# An antibody Fv against a polyhydroxyalkanoic acid synthase

A phenylalanine on a loop between helices was the landmark of this site, with both antibody chains resting against it. The target was a polyhydroxyalkanoic acid synthase from an Ignavibacteria bacterium, possibly just one domain of it. All structures and binding effects here were computed, and none was tested by experiment.

Target sequence: MSKMKVSVPHNLGEGEAVRRVSSLIQELKNQFGSQVTDVRESWNGNRGVFSFRAMGMAVDGELSVHPSKVEVEGNLPLAALPFKGTIESTIRNKLENLLS

Starting Fv: VH: QVQLVQSGAELKKPGSSVKVSCKASGYNITLSYINWVKQAPGQGLEWIGRIEPGDGEAHYNQDFKDKATLTVDKSTNTAYMELSSLRSEDTAVYYCARLFFFIDLDWGQGTLVTVSS VL: DIQMTQSPSTLSASVGDRVTITCKASENIYGVLSWYQQKPGKAPKLLIYGGSYLFTGVPSRFSGSGSGTDFTLTISSLQPDDFATYYCGQMNEDGETFGQGTKVEVK

Numbering is sequential along each chain, not by an antibody scheme. Binder residues are marked heavy or light, and all others belong to the target. Each mutant was compared with the parent, the best design at that point.

## The aromatic contacts

The first mutant had alanine in place of heavy Phe100, which lay against Phe32, Gln35 and Met55, and tyrosine in place of heavy Phe102, which met Ala80, Phe83 and Ile87. Following these CDR3 changes, the complex showed impaired predicted binding. No reliable pose emerged. Removing a ring or pushing a hydroxyl into a nonpolar patch could each explain it.

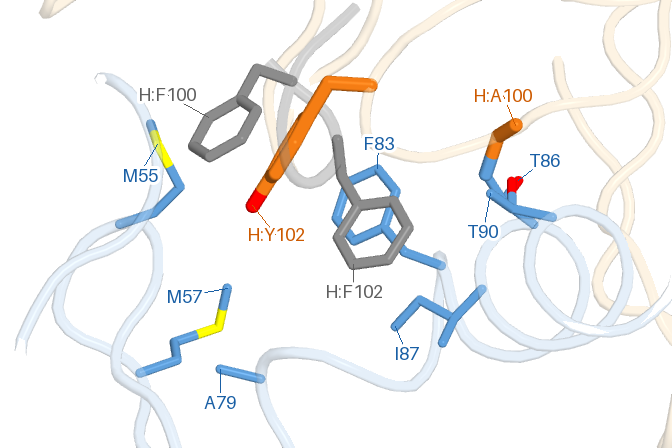
Heavy Ala100 and Tyr102 near Met55, Phe83 and Ile87, with old side chains gray, new ones orange and target residues blue. The close-ups each come from a single predicted structure, whose polar contacts are dashed; the description keeps to bonds found in a majority of the models.

Next came methionine in place of heavy Phe101, which contacted Phe52, Ala54, Met55 and Met57, and glutamate in place of light Tyr53, which grazed Met55 and Gly56. Predicted affinity went down. The pose was uncertain, but this hydrophobic surface may suit rings better than a flexible chain or a charge.

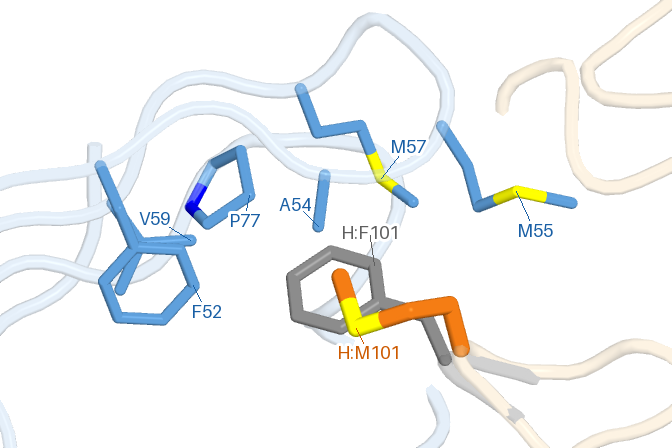
Methionine in place of heavy Phe101, near Phe52, Ala54, Met55 and Met57.

Serine was tried in place of both heavy Gly26, at the fringe of Gln31, and light Tyr30, which leaned on Pro82. This mutant was expected to bind less tightly than the parent. It could not be placed reliably. Aromatic rings pack well on proline, so losing the tyrosine was a plausible cause.

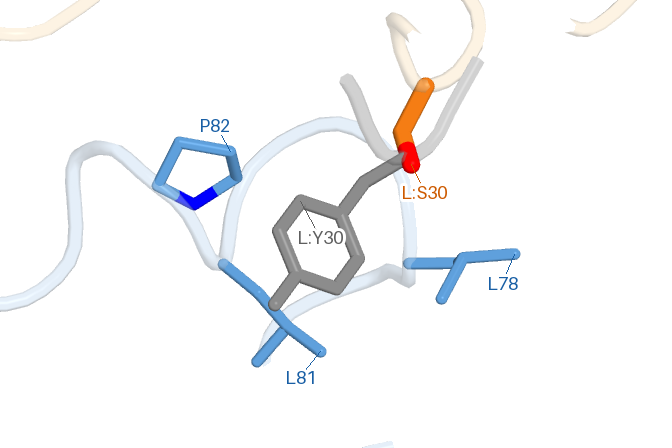
Serine in place of light Tyr30, near Leu78, Leu81 and Pro82.

## The Phe83 loop and the heavy CDR2 and CDR3

Arginine went in place of light Met91, which touched Phe83, and aspartate in place of light Glu93, which lay along Pro82 and Phe83 and hydrogen-bonded to the backbone from Lys84 to Thr86. Against the parent, modeled binding was stronger, and both changes were kept.

Light Arg91 still met Phe83. Light Asp93 bonded to the backbone of Gly85 and Thr86 and to the Thr86 side chain, while its own backbone paired with that of Pro82. Heavy Arg50 also gained contact with Phe83. A short carboxylate probably suited the exposed amides at the start of this helix, though neither change was tried alone.

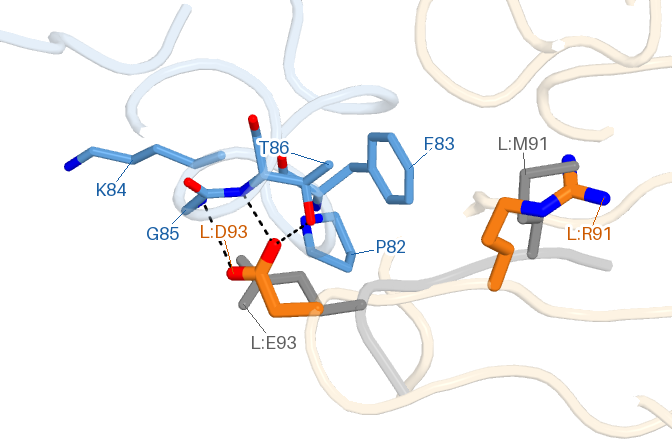
Light Arg91 and Asp93 beside the stretch from Pro82 to Thr86.

Another mutant had histidine in place of heavy Phe100, now also touching Ala54, and asparagine in place of light Asp93 at the start of that helix. Following these changes, predicted binding was severely impaired. No dependable pose was found. Both kept roughly the old shape, suggesting that hydrophobicity at the former site or charge at the latter mattered.

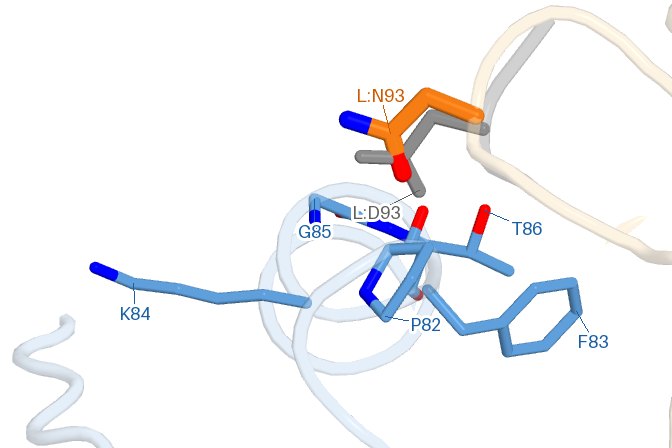
Asparagine in place of light Asp93, overlaid on the parent's pose near Gly85 and Thr86.

Tryptophan in place of heavy Ile103, which rested on Met55, was paired with valine in place of heavy Leu105, which met Gln35 and Met55. Predicted affinity fell sharply. The pose was unresolved; tryptophan may have crowded Met55, or valine fallen short of it.

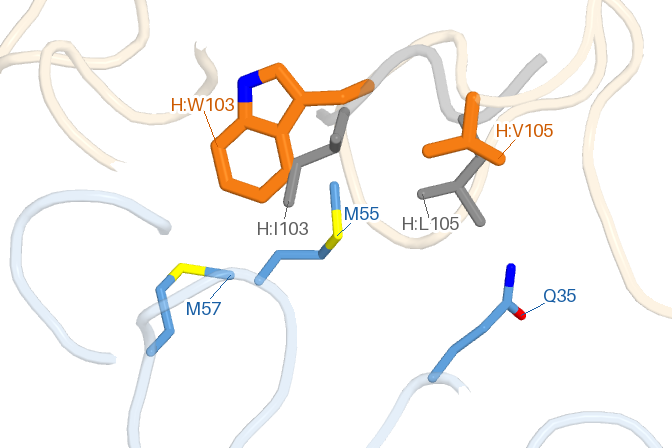
Heavy Trp103 and Val105 near Gln35, Met55 and Met57.

Leucine in place of heavy Asp55, which lay against Asn93, came with lysine in place of heavy Phe100, beside Phe32 and Met55. The mutant was expected to bind far less tightly than the parent. It had no trustworthy pose. Grease facing a polar residue and charge facing nonpolar ones were both likely mismatches.

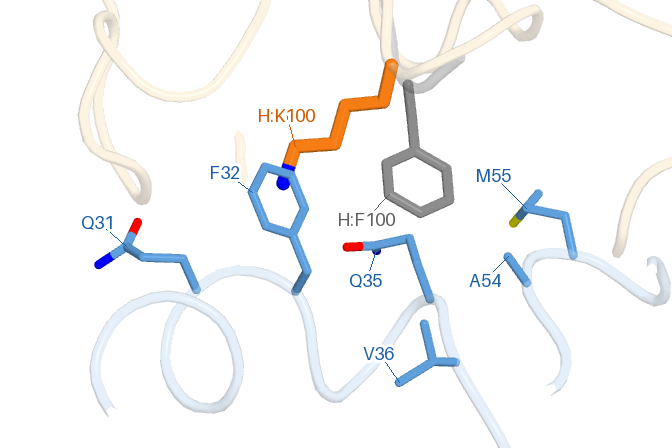
Lysine in place of heavy Phe100, overlaid on the parent's pose near Phe32, Val36 and Met55.

Tyrosine was tried alone in place of heavy Arg50, a neighbor of Phe83. Relative to the parent, computed binding was weaker. The pose was uncertain, but arginine's reach and its positive charge beside an aromatic ring may have been hard to replace.

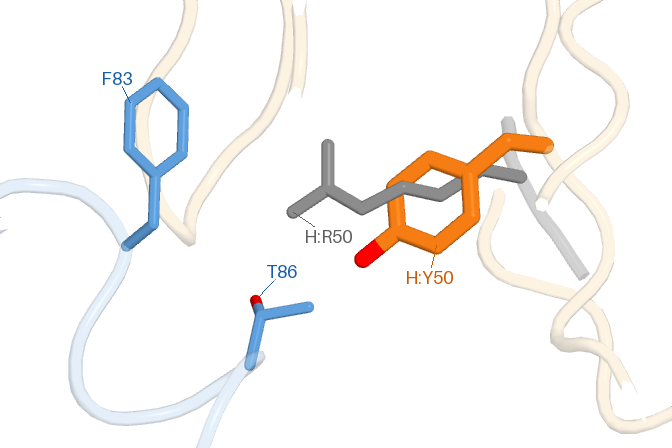
Tyrosine in place of heavy Arg50, near Phe83 and Thr86.

## The helix faces and the central contacts

Methionine went in place of heavy Leu31, which touched Gln31 and Phe32, and arginine in place of heavy Glu52, which had no stable contact. Following these changes, the complex showed greatly improved predicted binding, and this mutant became the parent.

Heavy Met31 spread across Glu27, Leu28, Gln31 and Phe32, while heavy Arg52 hydrogen-bonded to Ser89 and lay against Asn93. Heavy Phe101 lost contact with Ile87, as did light Tyr49 with Met57. Longer reach toward the helices probably helped, though the credit could not be divided.

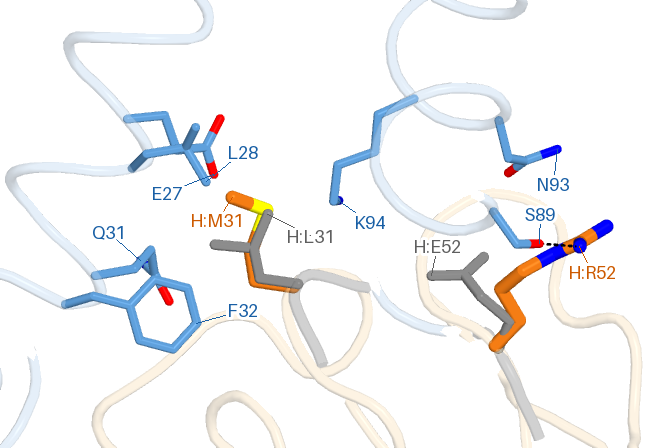
Heavy Met31 and Arg52 near Glu27, Leu28, Phe32, Ser89 and Asn93.

Glutamine in place of heavy Met31, on the Leu28 and Phe32 patch, was combined with asparagine in place of heavy Asp55, by then hydrogen-bonded to Asn93. Predicted affinity dropped steeply. No reliable pose remained. Sizes hardly changed, which pointed to added polarity on the patch or lost charge beside Asn93.

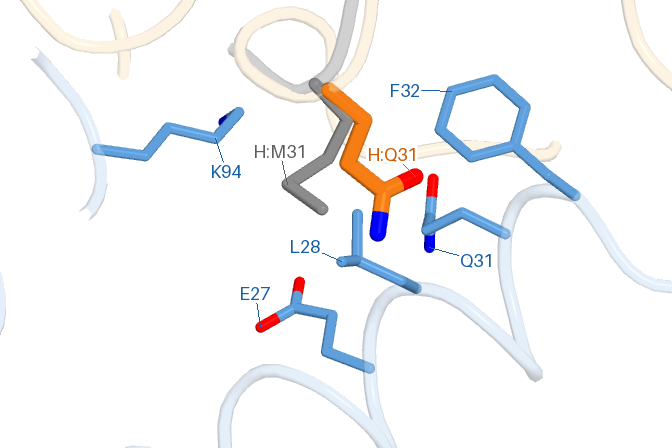
Glutamine in place of heavy Met31, overlaid on the parent's pose near Leu28, Gln31 and Phe32.

Threonine in place of heavy Asn28, which hydrogen-bonded to Glu27 and Gln31, accompanied aspartate in place of heavy Met31 on the same patch. This mutant was predicted to bind much less tightly than the parent. Heavy Thr28 only brushed Gln31, and heavy Asp31 traded the patch for a salt bridge with Lys94. An exposed ion pair apparently could not repay the lost packing and hydrogen bonds.

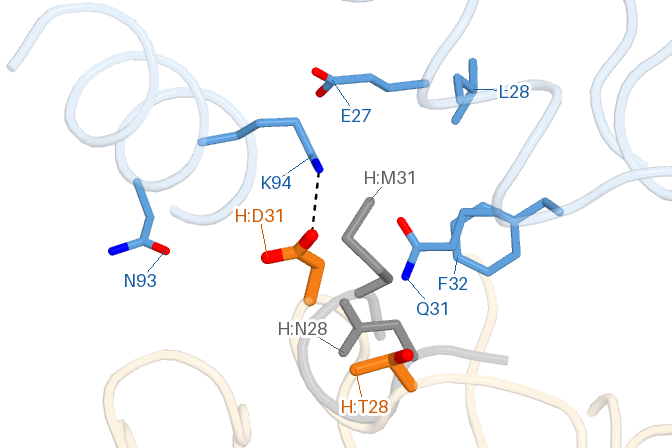
Heavy Thr28 and Asp31 near Glu27, Gln31, Phe32 and Lys94.

Proline went in place of heavy Leu99, which skimmed Phe83, and leucine in place of heavy Phe100, between Phe32 and Met55. Compared with the parent, modeled binding was far weaker. The mutant could not be placed with confidence. Proline may have distorted CDR3, or leucine may have covered less than the ring had.

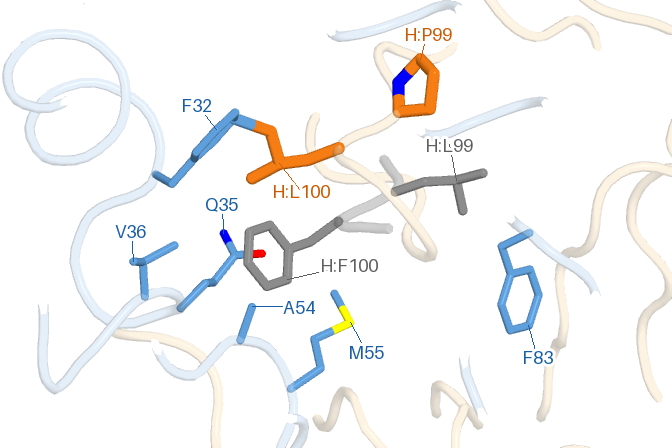
Heavy Pro99 and Leu100 near Phe32, Met55 and Phe83.

Asparagine in place of heavy Arg50, against Phe83, was paired with glutamine in place of heavy Pro53, just touching Thr90 and Asn93. Following these changes, predicted binding was badly impaired. The pose was unsettled. Like tyrosine, asparagine lacked arginine's charge and reach, and losing the proline may also have loosened CDR2.

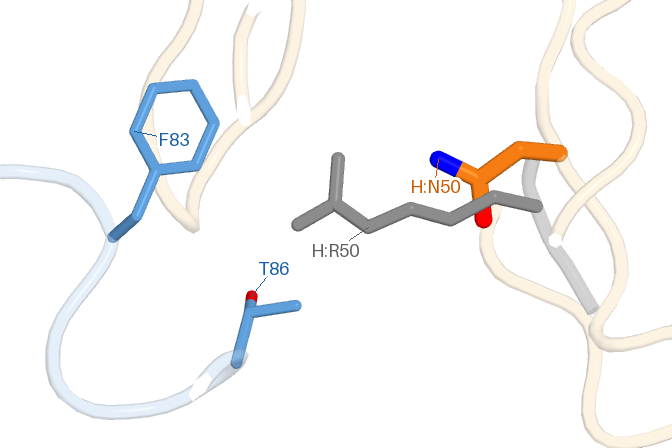
Asparagine in place of heavy Arg50, near Phe83 and Thr86.

Serine went in place of heavy Asp55, the partner of Asn93, and lysine in place of light Arg91, on Phe83. Predicted affinity went down a long way. No credible pose resulted. Serine gave up the carboxylate and lysine the flat guanidinium group, and either might have been responsible.

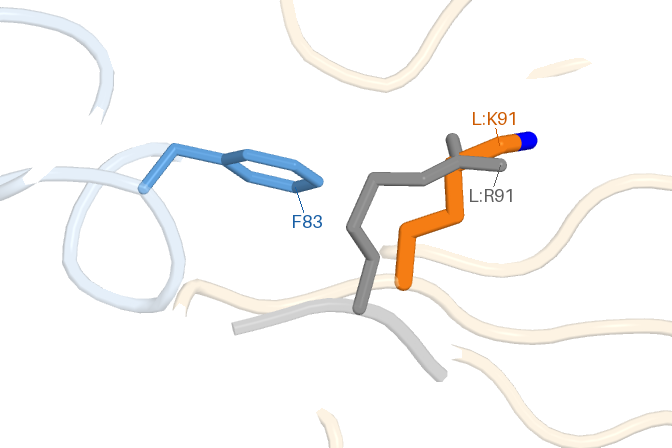
Lysine in place of light Arg91, beside Phe83.

## The flanks at Pro82 and Asn93

Isoleucine in place of light Val32, which contacted Ala79, Ala80 and Pro82, came with histidine in place of light Asp93, bonded to Gly85 and Thr86. The mutant was expected to bind far more weakly than the parent. Its pose was doubtful. Extra bulk may have crowded the loop, and histidine would poorly mimic a carboxylate.

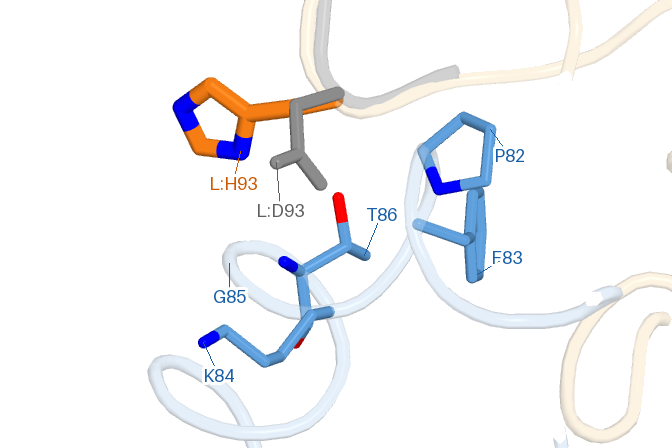
Histidine in place of light Asp93, overlaid on the parent's pose near Pro82, Gly85 and Thr86.

Threonine in place of heavy Asp55, bonded to Asn93, was joined by tyrosine in place of heavy Arg98, which grazed Phe32. Against the parent, computed binding was much weaker. Neither new residue held a stable contact, and heavy Arg50 left Phe83. Those losses seemingly outweighed a new bond from heavy Arg52 to Thr90 and renewed contact between heavy Phe101 and Ile87.

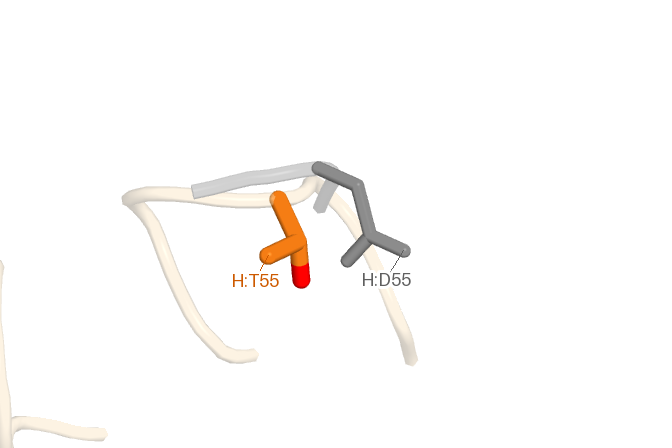
Threonine in place of heavy Asp55, with the parent overlaid on the mutant's pose and no target residue close enough to draw.

Isoleucine went in place of light Asn92, which touched Pro82, and leucine in place of light Asp93, bonded to Gly85 and Thr86. Following these changes, the complex showed heavily impaired predicted binding. No firm pose emerged. Leucine's side chain cannot accept hydrogen bonds, so it would probably have left the helix amides unsatisfied.

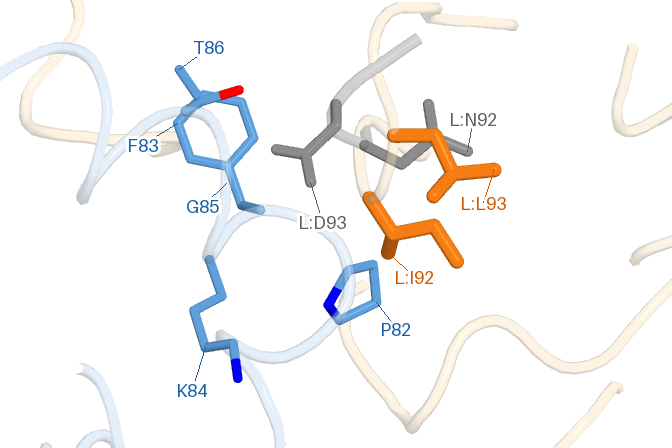
Light Ile92 and Leu93, overlaid on the parent's pose beside the stretch from Pro82 to Thr86.

Alanine was tried alone in place of light Val32, which met Ala79, Ala80 and Pro82. Predicted affinity went up, and the change was kept. Light Ala32 touched only Pro82, but heavy Phe101 gained contacts with Met57, Leu76 and Pro77. The smaller side chain may have let heavy CDR3 settle more closely, consistent with the poor showing of the isoleucine mutant.

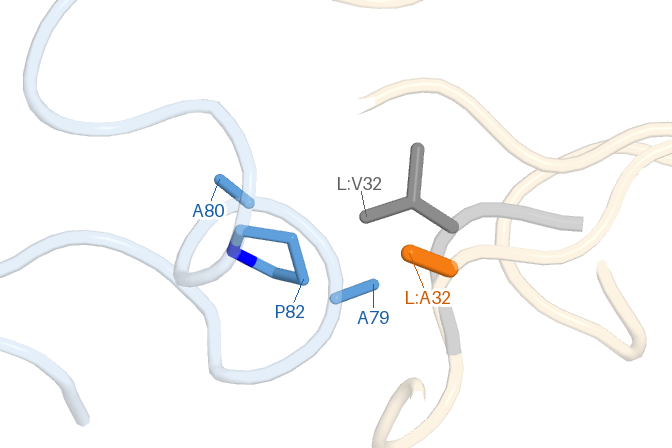
Alanine in place of light Val32, near Ala79, Ala80 and Pro82.

## The interface as a whole

The best design carried heavy Met31 and Arg52 with light Ala32, Arg91 and Asp93. It had a confidently modeled interface and was predicted to bind far better than the starting Fv.

Final Fv: VH: QVQLVQSGAELKKPGSSVKVSCKASGYNITMSYINWVKQAPGQGLEWIGRIRPGDGEAHYNQDFKDKATLTVDKSTNTAYMELSSLRSEDTAVYYCARLFFFIDLDWGQGTLVTVSS VL: DIQMTQSPSTLSASVGDRVTITCKASENIYGALSWYQQKPGKAPKLLIYGGSYLFTGVPSRFSGSGSGTDFTLTISSLQPDDFATYYCGQRNDDGETFGQGTKVEVK

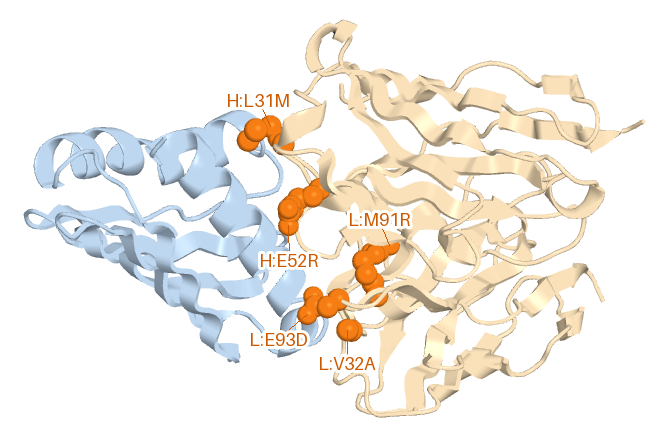
The whole final complex, with the target pale blue, the binder pale orange and side chains that differ from the start as orange spheres.

The predictions favored a hydrophobic center, with phenylalanines at heavy 100 to 102 covering Phe32, Met55, Met57, Phe83 and Ile87, and aliphatic residues at heavy 103 and 105 against Met55. Around Phe83 they favored arginines at heavy 50 and light 91, and beside Pro82 a tyrosine at light 30 and a small residue at light 32.

At the edges they favored aspartate at light 93 for Gly85 and Thr86, aspartate at heavy 55 for Asn93, arginine at heavy 52 for Ser89, and methionine at heavy 31 for Gln31 and Phe32. Most of these preferences came from paired changes, and only heavy 50 and light 32 were varied alone. Within that limit, the predictions argued against replacing the CDR3 rings, neutralizing either aspartate, putting polar residues at heavy 31 or adding bulk at light 32.